# Shaping an antibody Fv against a YlxR family protein

## The starting design and how it sits

The starting design is an antibody Fv, made of heavy-chain (HC) and light-chain (LC) variable domains, set against a YlxR family protein from Erysipelotrichia. All structures and outcomes here are computed predictions, so experiments might show something different.

Starting design: VH: QVQLLESGGKLVKPGGSLRLSCAASGFTFGDYIMIWIRQAPGKGLEWISYISYEGDEKIYADSLMGRFTISRDNAKNSLYLQMNSLRTEDTAVYYCARLDPMKIAGVTVTESIGHWGQGTLVTVSS VL: DIVMTQSPLSLPVTPGEPASISCRSSQSTLEGNAVKSIEWYLQKPGQSPQLLIYLGKYRLSGVPDRFSGSGSGTDFTLKISRVEAEDAGVYYCMQFEGPTRTFGGGTKVEIK

Target: MAKLIYRQCVLTRQKQLRNTMFRIVRTPTREVKVDLTYSEKGRGCYLLKDKDVINKAQKKGLLERNLKVSDCQTIYDALLALLE

Predicted structure:
Amino acid sequence: MAKLIYRQCVLTRQKQLRNTMFRIVRTPTREVKVDLTYSEKGRGCYLLKDKDVINKAQKKGLLERNLKVSDCQTIYDALLALLE
Amino acid sequence: QVQLLESGGKLVKPGGSLRLSCAASGFTFGDYIMIWIRQAPGKGLEWISYISYEGDEKIYADSLMGRFTISRDNAKNSLYLQMNSLRTEDTAVYYCARLDPMKIAGVTVTESIGHWGQGTLVTVSS
Amino acid sequence: DIVMTQSPLSLPVTPGEPASISCRSSQSTLEGNAVKSIEWYLQKPGQSPQLLIYLGKYRLSGVPDRFSGSGSGTDFTLKISRVEAEDAGVYYCMQFEGPTRTFGGGTKVEIK
């Protein structure tokens, strides 16, 4: 039985399979973290697991905008490290 | 020091029921996702169940066919597994385990099974 | 559902020699762009399992640097550069997908 869940990537604005994307979440205690299991509570958004997508999102400040936080540099660094 | 101590494993007949407990100490229990993993004698590891921080999300391996229920009581630092309609293939050591956050660049990026209890043996046999 | 296939099932090793354990996932993912979701666990005789490697290659604090994890696509490897007696036990790979976790069948490392 297929377990297919689709979410919109904040850069491409296309719905993609959830497991092809990172979820980044701001928890209720305002920690910003990567949510690989898609189970974390909080305000979240999605980015494709793709170096170009992540670099463009960083340049545009998309995580900061979507999560309403001032700086996500360590988050972008962690996402890029996860792809290597 | 994180400690997880399972109890309740014993011999039961097929079709019977059994409740396992896991007592947690040395950490803030409600801050962690908890899981059950089992290992049949001489066999490999099998993840069987997952429960979120507050117990509002519970997930089970399909192989359990709805026969088991995971629960937690954060006020008592305790994790539970209610096992019903037991079968001989449920014979195993049952481990309570905690998912630990793992970090890259100071950011939590995954949760891994970093702490395991000693296990409790459940034997299902006529 | 993911199926994780380990080889070999049993691996006798002379102390001081290298060991290599393979793990293959049935899951087809975007090669080269996928997040490594592989972890390695060791169960020493008479003990509960313990985490060694997460995200395919990161050693947990306290794990000796003779352990290294690698791989891509669906093929993953754990290497022990110089096996010591304390390394005996059963090694399991594990892949997570969301909240679910699937272990390989195990590789028993025996010291000869």

Binder residues carry an HC or LC label, and unlabelled residues belong to the target. Numbering is sequential along each chain and follows no antibody scheme.

CDR-H3 lies across a target strand and the C-terminal helix. HC Thr108 pairs its backbone with Val34, while HC Ile104, HC Val107 and HC Val109 cover a largely nonpolar surface that includes Ile75, Ala78 and Leu82. HC Glu111 forms a salt bridge with Lys33 and also lies near Glu40.

CDR-H2 meets the target loop from Ser39 to Lys41 through hydrogen bonds and a salt bridge. From the light chain, LC Leu55 rests on Leu82 and LC Phe96 on Leu36.

## The light-chain rim

Round 1. Is the LC Tyr58Arg variant predicted to be a weaker or stronger partner for the target than the starting design?

Result: Stronger, it appears, and it becomes the current lead. This CDR-L2 position only grazes Ala81, whether it holds tyrosine or arginine. Elsewhere, LC Lys36 gains a hydrogen bond to the Leu82 backbone and HC Tyr53 loses one to Glu40. The arginine's own contacts do not explain the improvement.

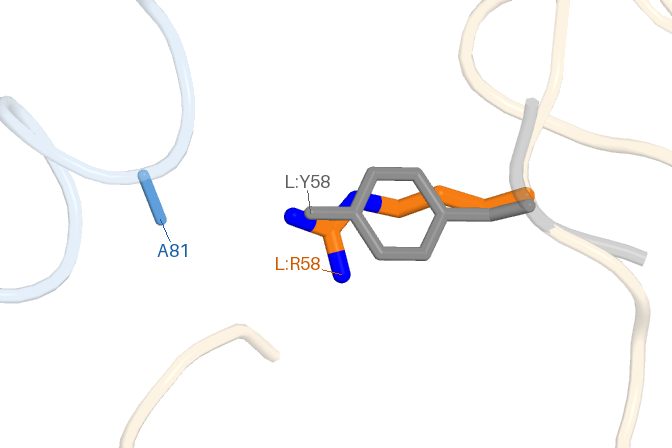
LC Tyr58Arg beside target Ala81, with the old side chain in gray, the new one in orange and the target in blue. The close-ups each come from a single predicted structure, whose polar contacts are dashed; some don't hold up in repeat predictions, and the text doesn't count them.

Round 2. Does the LC Ser28Gly variant gain or lose predicted affinity compared with the current lead?

Result: Neither; modelled affinity is about the same, and the lead stands. The CDR-L1 serine brushes Ala2, and glycine has no lasting contact, so there seems to be little at stake here.

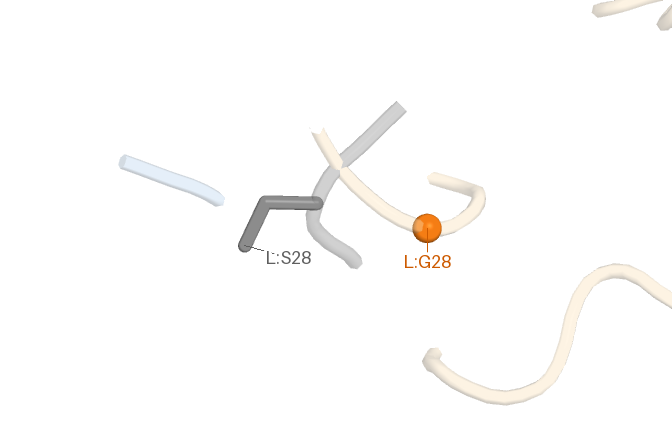
LC Ser28Gly, with no target residue near enough to be drawn.

## The target strand and the loop that follows it

Round 3. Compare the HC Glu111Arg variant with the current lead: which is expected to bind more tightly?

Result: The variant, which becomes the current lead. Glutamate at this CDR-H3 position pairs with Lys33 but sits near the like charge of Glu40. Arginine reverses the arrangement, bridging to Glu40 while lying near Lys33.

The pose shifts as well. HC Tyr53 regains its bond to Glu40, HC Tyr50 settles against Ser39 and HC Ile104 reaches Ala81. In exchange, HC Val107 leaves Lys33, and the hydrogen bonds from HC Thr108 to Glu31 and LC Lys36 to Leu82 disappear. Glu40 may be the more useful charge partner, although the wider rearrangement could also contribute.

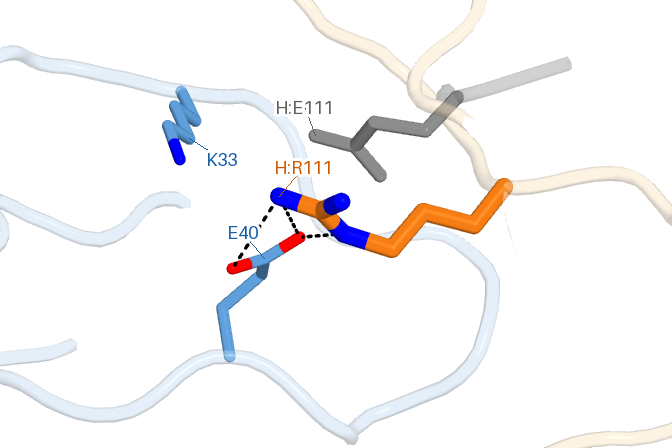
HC Glu111Arg with target Lys33 and Glu40.

Round 4. Does combining HC Glu57Asp with LC Pro99Asn weaken or strengthen the modelled association?

Result: It weakens it greatly, and neither substitution is kept. In CDR-H2, HC Glu57 has no stable contact, and aspartate only skims Lys41. In CDR-L3, asparagine replaces proline's faint touch on Thr37 with a hydrogen bond to Ser39.

Contacts with Lys33 and Glu31 return, but HC Tyr50 loses its packing against Ser39, HC Tyr53 its bond to Glu40, and HC Val109 a backbone hydrogen bond with Leu36. Removing a rigid proline may unsettle the neighbouring loops, though the two substitutions cannot be judged separately.

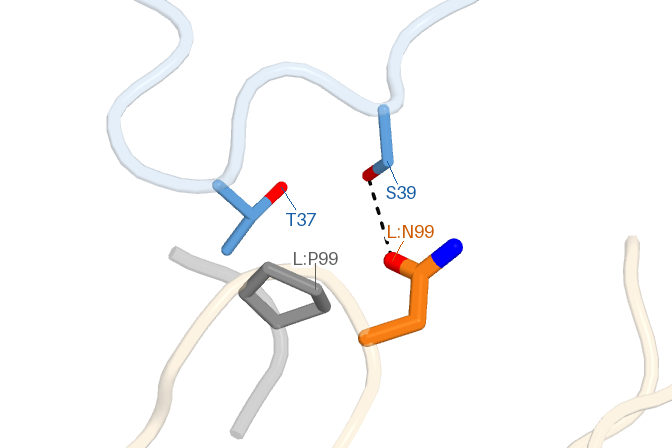
LC Pro99Asn with target Thr37 and Ser39.

Round 5. Is the variant with HC Thr108Ser and HC Thr110Asp a weaker or stronger partner?

Result: Far weaker, by prediction, so the current lead stays. In the lead, HC Thr108 lies against Lys33 and pairs with the Val34 backbone, while HC Thr110 leans on Leu36. The variant cannot be placed reliably, so its contacts are unknown. Threonine's branched side chain favors an extended backbone, and losing both threonines while putting a charge beside Leu36 plausibly disrupts this part of CDR-H3.

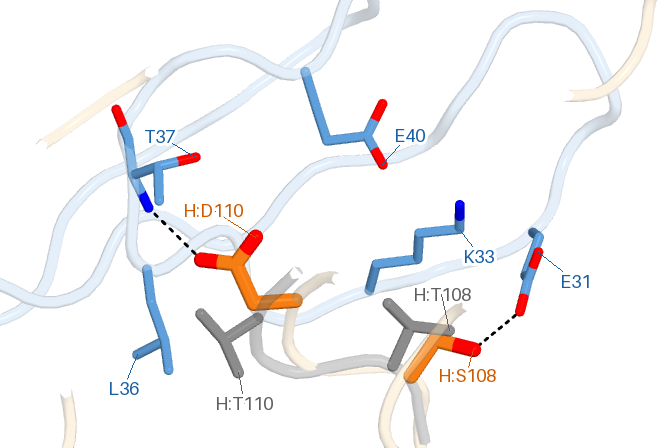
HC Thr108Ser and HC Thr110Asp with target Glu31, Lys33, Leu36, Thr37 and Glu40.

## The C-terminal helix and neighbouring surfaces

Round 6. Does the LC Asn33Ser variant gain or lose affinity relative to the current lead?

Result: Neither; predicted affinity is conserved, and asparagine stays. It has no steady partner in this lead, and the smaller serine in its CDR-L1 position makes only glancing contact with Lys49.

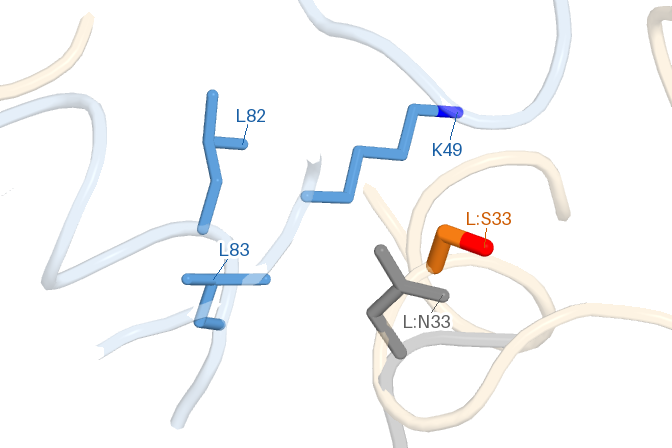
LC Asn33Ser with target Lys49, Leu82 and Leu83.

Round 7. Which binds more tightly, the current lead or a variant with HC Ala105Phe and LC Gly56Ala?

Result: The variant is predicted to, and it takes over as the current lead with both substitutions. HC Ala105 in CDR-H3 has no persistent contact, whereas phenylalanine spreads over Asp77, Ala78 and Ala81 on the helix. The target's small alanines probably leave room for a broad ring. LC position 56 engages the target with neither residue.

LC Asn33 also gains a hydrogen bond to Lys49, and LC Val35 meets Phe22 and Leu36, while HC Ile104 releases Ala81 and LC Lys36 releases Leu82. The ring is the more visible explanation, but an indirect effect of the CDR-L2 alanine remains possible.

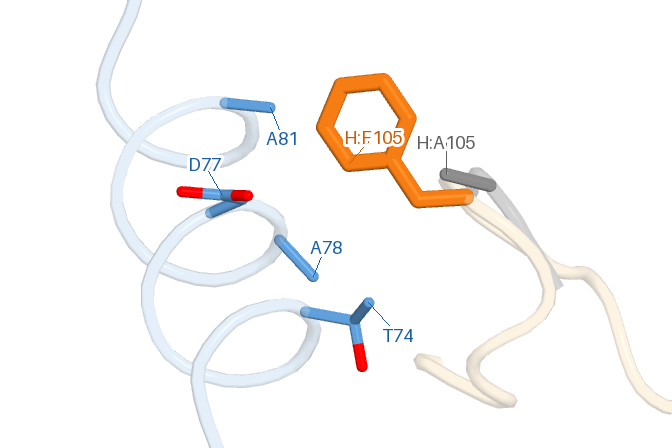
HC Ala105Phe with target Thr74, Asp77, Ala78 and Ala81.

Round 8. Does LC Lys57Thr weaken or strengthen the association with the target?

Result: It does neither in the model, and the current lead is unchanged. The CDR-L2 lysine forms a salt bridge with Glu84, while threonine finds no partner. Glu84 ends the target sequence, and a charge pair at such a potentially mobile site may be worth little.

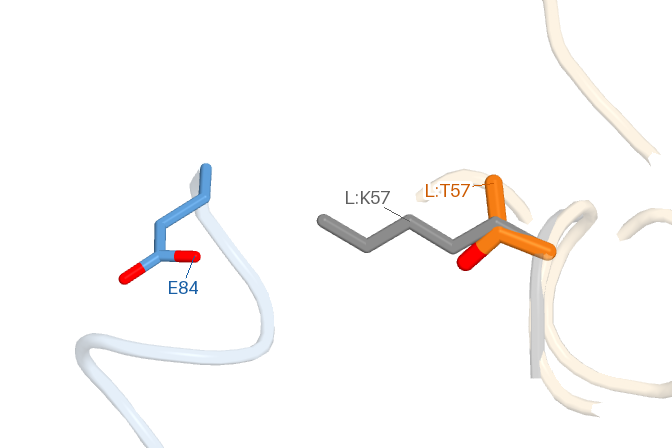
LC Lys57Thr with target Glu84.

Round 9. Is the variant with HC Val109Ile and LC Leu55Phe a weaker or stronger partner?

Result: Much weaker, the prediction suggests, and the pair is dropped. HC Val109 contacts Val34 and Leu82 and bonds to the Leu36 backbone, while LC Leu55 also presses on Leu82. No dependable pose emerges for the variant. Enlarging two side chains around the same target leucine may overcrowd the site, but either substitution could be responsible.

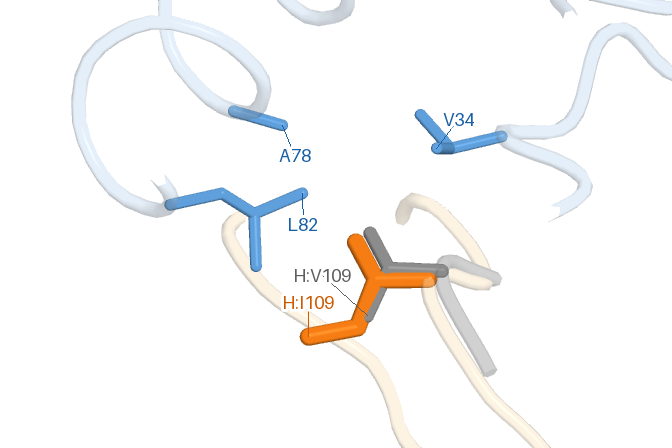
HC Val109Ile with target Val34, Ala78 and Leu82.

Round 10. Does the variant with LC Lys57Phe and LC Phe96Trp gain or lose affinity?

Result: It loses predicted affinity, so the current lead remains. Phenylalanine at LC position 57 reduces the Glu84 salt bridge to a light touch. In CDR-L3, tryptophan covers Leu36 and Thr37 just as LC Phe96 does.

Although HC Ile104 regains Ala81, Leu36 loses both its backbone bond with HC Val109 and its contact with HC Thr110. Since round 8 suggests the salt bridge is dispensable, crowding by tryptophan is a reasonable suspicion, though it is not tested alone.

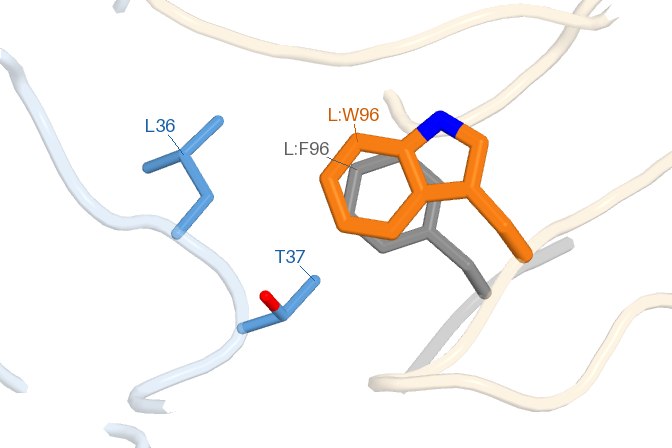
LC Phe96Trp with target Leu36 and Thr37.

Round 11. Compare the variant carrying HC Tyr50Leu and LC Leu55Ala with the current lead: which binds more tightly?

Result: The current lead does, as computed, and it is retained. HC Tyr50 in CDR-H2 rests against Ser39, a contact leucine fails to keep. Alanine at LC position 55 scarcely reaches Leu82, where leucine fits closely.

New hydrogen bonds from LC Lys36 and LC Lys57 reach the backbones of Leu82 and Glu84, but LC Asn33 lets go of Lys49, and LC Val35 of Phe22 and Leu36. Lost packing probably outweighs these gains, with each substitution's share unknown.

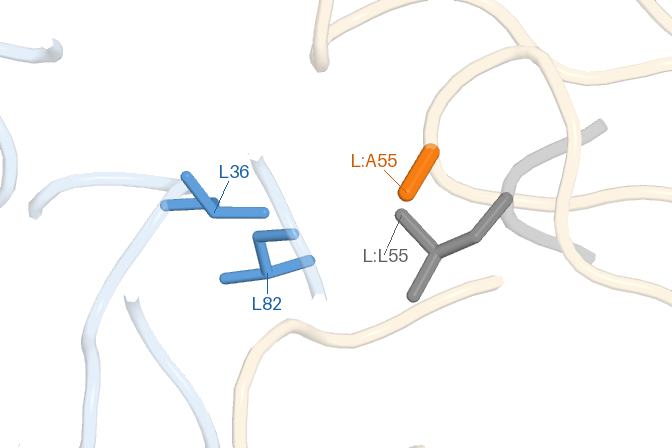
LC Leu55Ala with target Leu36 and Leu82.

Round 12. Do HC Ile33Pro and LC Val35Ile together weaken or strengthen the association?

Result: They are predicted to do neither, and are not carried forward. Proline removes the marginal contact of HC Ile33, in CDR-H1, with Ser39. In CDR-L1, isoleucine keeps valine's contacts with Phe22, Leu36 and Lys49 and adds Leu82. Both effects may be small, or they may cancel.

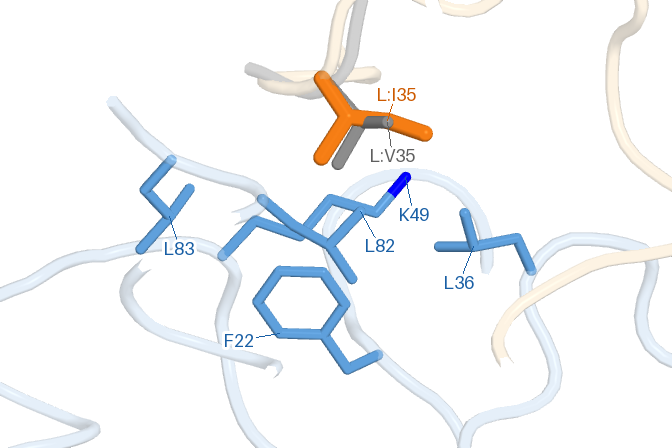
LC Val35Ile with target Phe22, Leu36, Lys49, Leu82 and Leu83.

## The heavy chain along the target loop

Round 13. Is the HC Tyr53Gln variant a weaker or stronger partner?

Result: Apparently neither, as modelled, and the current lead holds. The CDR-H2 tyrosine hydrogen-bonds to Glu40 and lies along Lys41. Glutamine maintains neither interaction, which suggests that they contribute little.

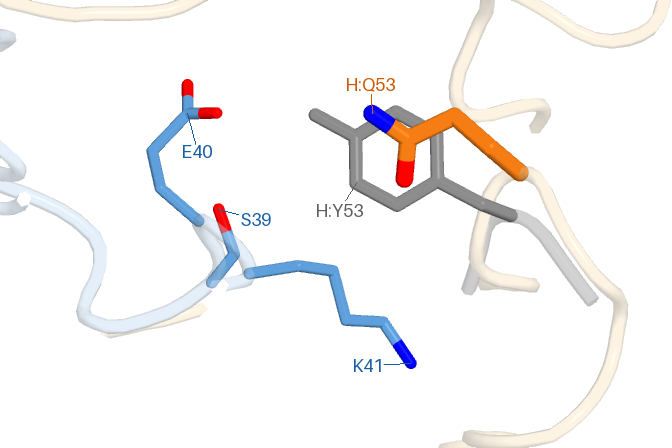
HC Tyr53Gln with target Ser39, Glu40 and Lys41.

Round 14. Does the HC Tyr53Phe variant gain or lose affinity?

Result: Neither; expected affinity is essentially unchanged, and tyrosine stays. Phenylalanine keeps the ring against Lys41 but lacks the hydroxyl that bonds to Glu40. Together with the glutamine variant, this points to a tolerant position.

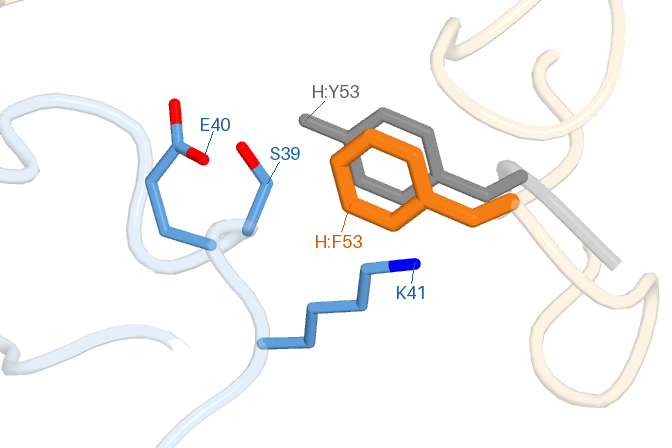
HC Tyr53Phe with target Ser39, Glu40 and Lys41.

Round 15. Which binds more tightly, the HC Thr110Val variant or the current lead?

Result: The current lead, by a wide predicted margin, so threonine is kept. Threonine sits against Leu36, whereas valine hardly meets it, and the neighbouring backbone bond from HC Val109 to Leu36 is lost.

Valine has similar size and branching, so shape alone seems insufficient. The hydroxyl may help hold CDR-H3 in place, an inference that also fits the aspartate variant in round 5.

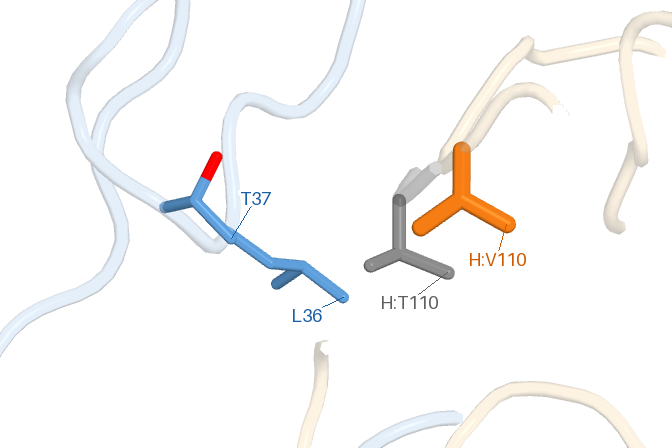
HC Thr110Val with target Leu36 and Thr37.

## The interface as a whole

The best design is the lead from round 7, carrying HC Ala105Phe, HC Glu111Arg, LC Gly56Ala and LC Tyr58Arg. It is predicted to bind far better than the starting design, and its interface is modelled with confidence.

Final design: VH: QVQLLESGGKLVKPGGSLRLSCAASGFTFGDYIMIWIRQAPGKGLEWISYISYEGDEKIYADSLMGRFTISRDNAKNSLYLQMNSLRTEDTAVYYCARLDPMKIFGVTVTRSIGHWGQGTLVTVSS VL: DIVMTQSPLSLPVTPGEPASISCRSSQSTLEGNAVKSIEWYLQKPGQSPQLLIYLAKRRLSGVPDRFSGSGSGTDFTLKISRVEAEDAGVYYCMQFEGPTRTFGGGTKVEIK

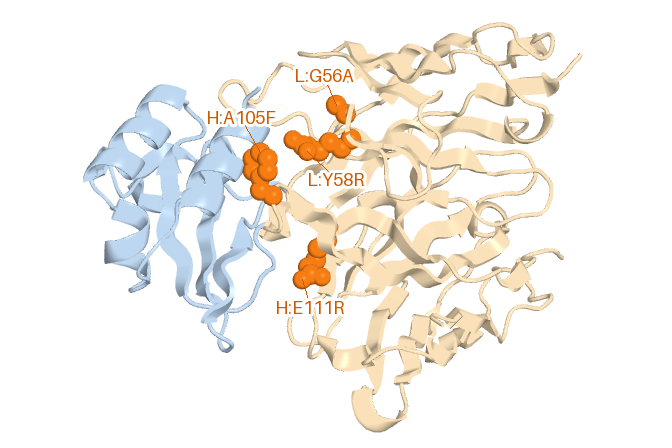
The final complex, with the target in pale blue, the binder in pale orange and side chains that differ from the start as orange spheres.

## What this target wants from a binder

The predictions favor a CDR-H3 whose backbone pairs with Val34 and Leu36 through HC Thr108 and HC Val109, with a small hydroxyl-bearing threonine at HC position 110. Every variant seen to lose the Leu36 backbone bond fares worse.

Along the helix, they favor nonpolar cover from HC Ile104 and HC Val107, and probably an aromatic ring at HC position 105. Arginine is preferred over glutamate at HC position 111, where it reaches Glu40, and over tyrosine at LC position 58, for unclear reasons. Around Leu36 and Leu82, the favored design uses the hydrophobic LC Val35, LC Leu55 and LC Phe96.

The predictions argue against replacing HC Thr110. On the evidence of paired substitutions, they also discourage enlarging HC Val109 or LC Phe96, resizing LC Leu55, and giving up HC Tyr50 or LC Pro99. The polar contacts of HC Tyr53 and LC Lys57 appear optional, and a new hydrogen bond at the edge is not expected to make up for disturbed packing or backbone pairing at the centre.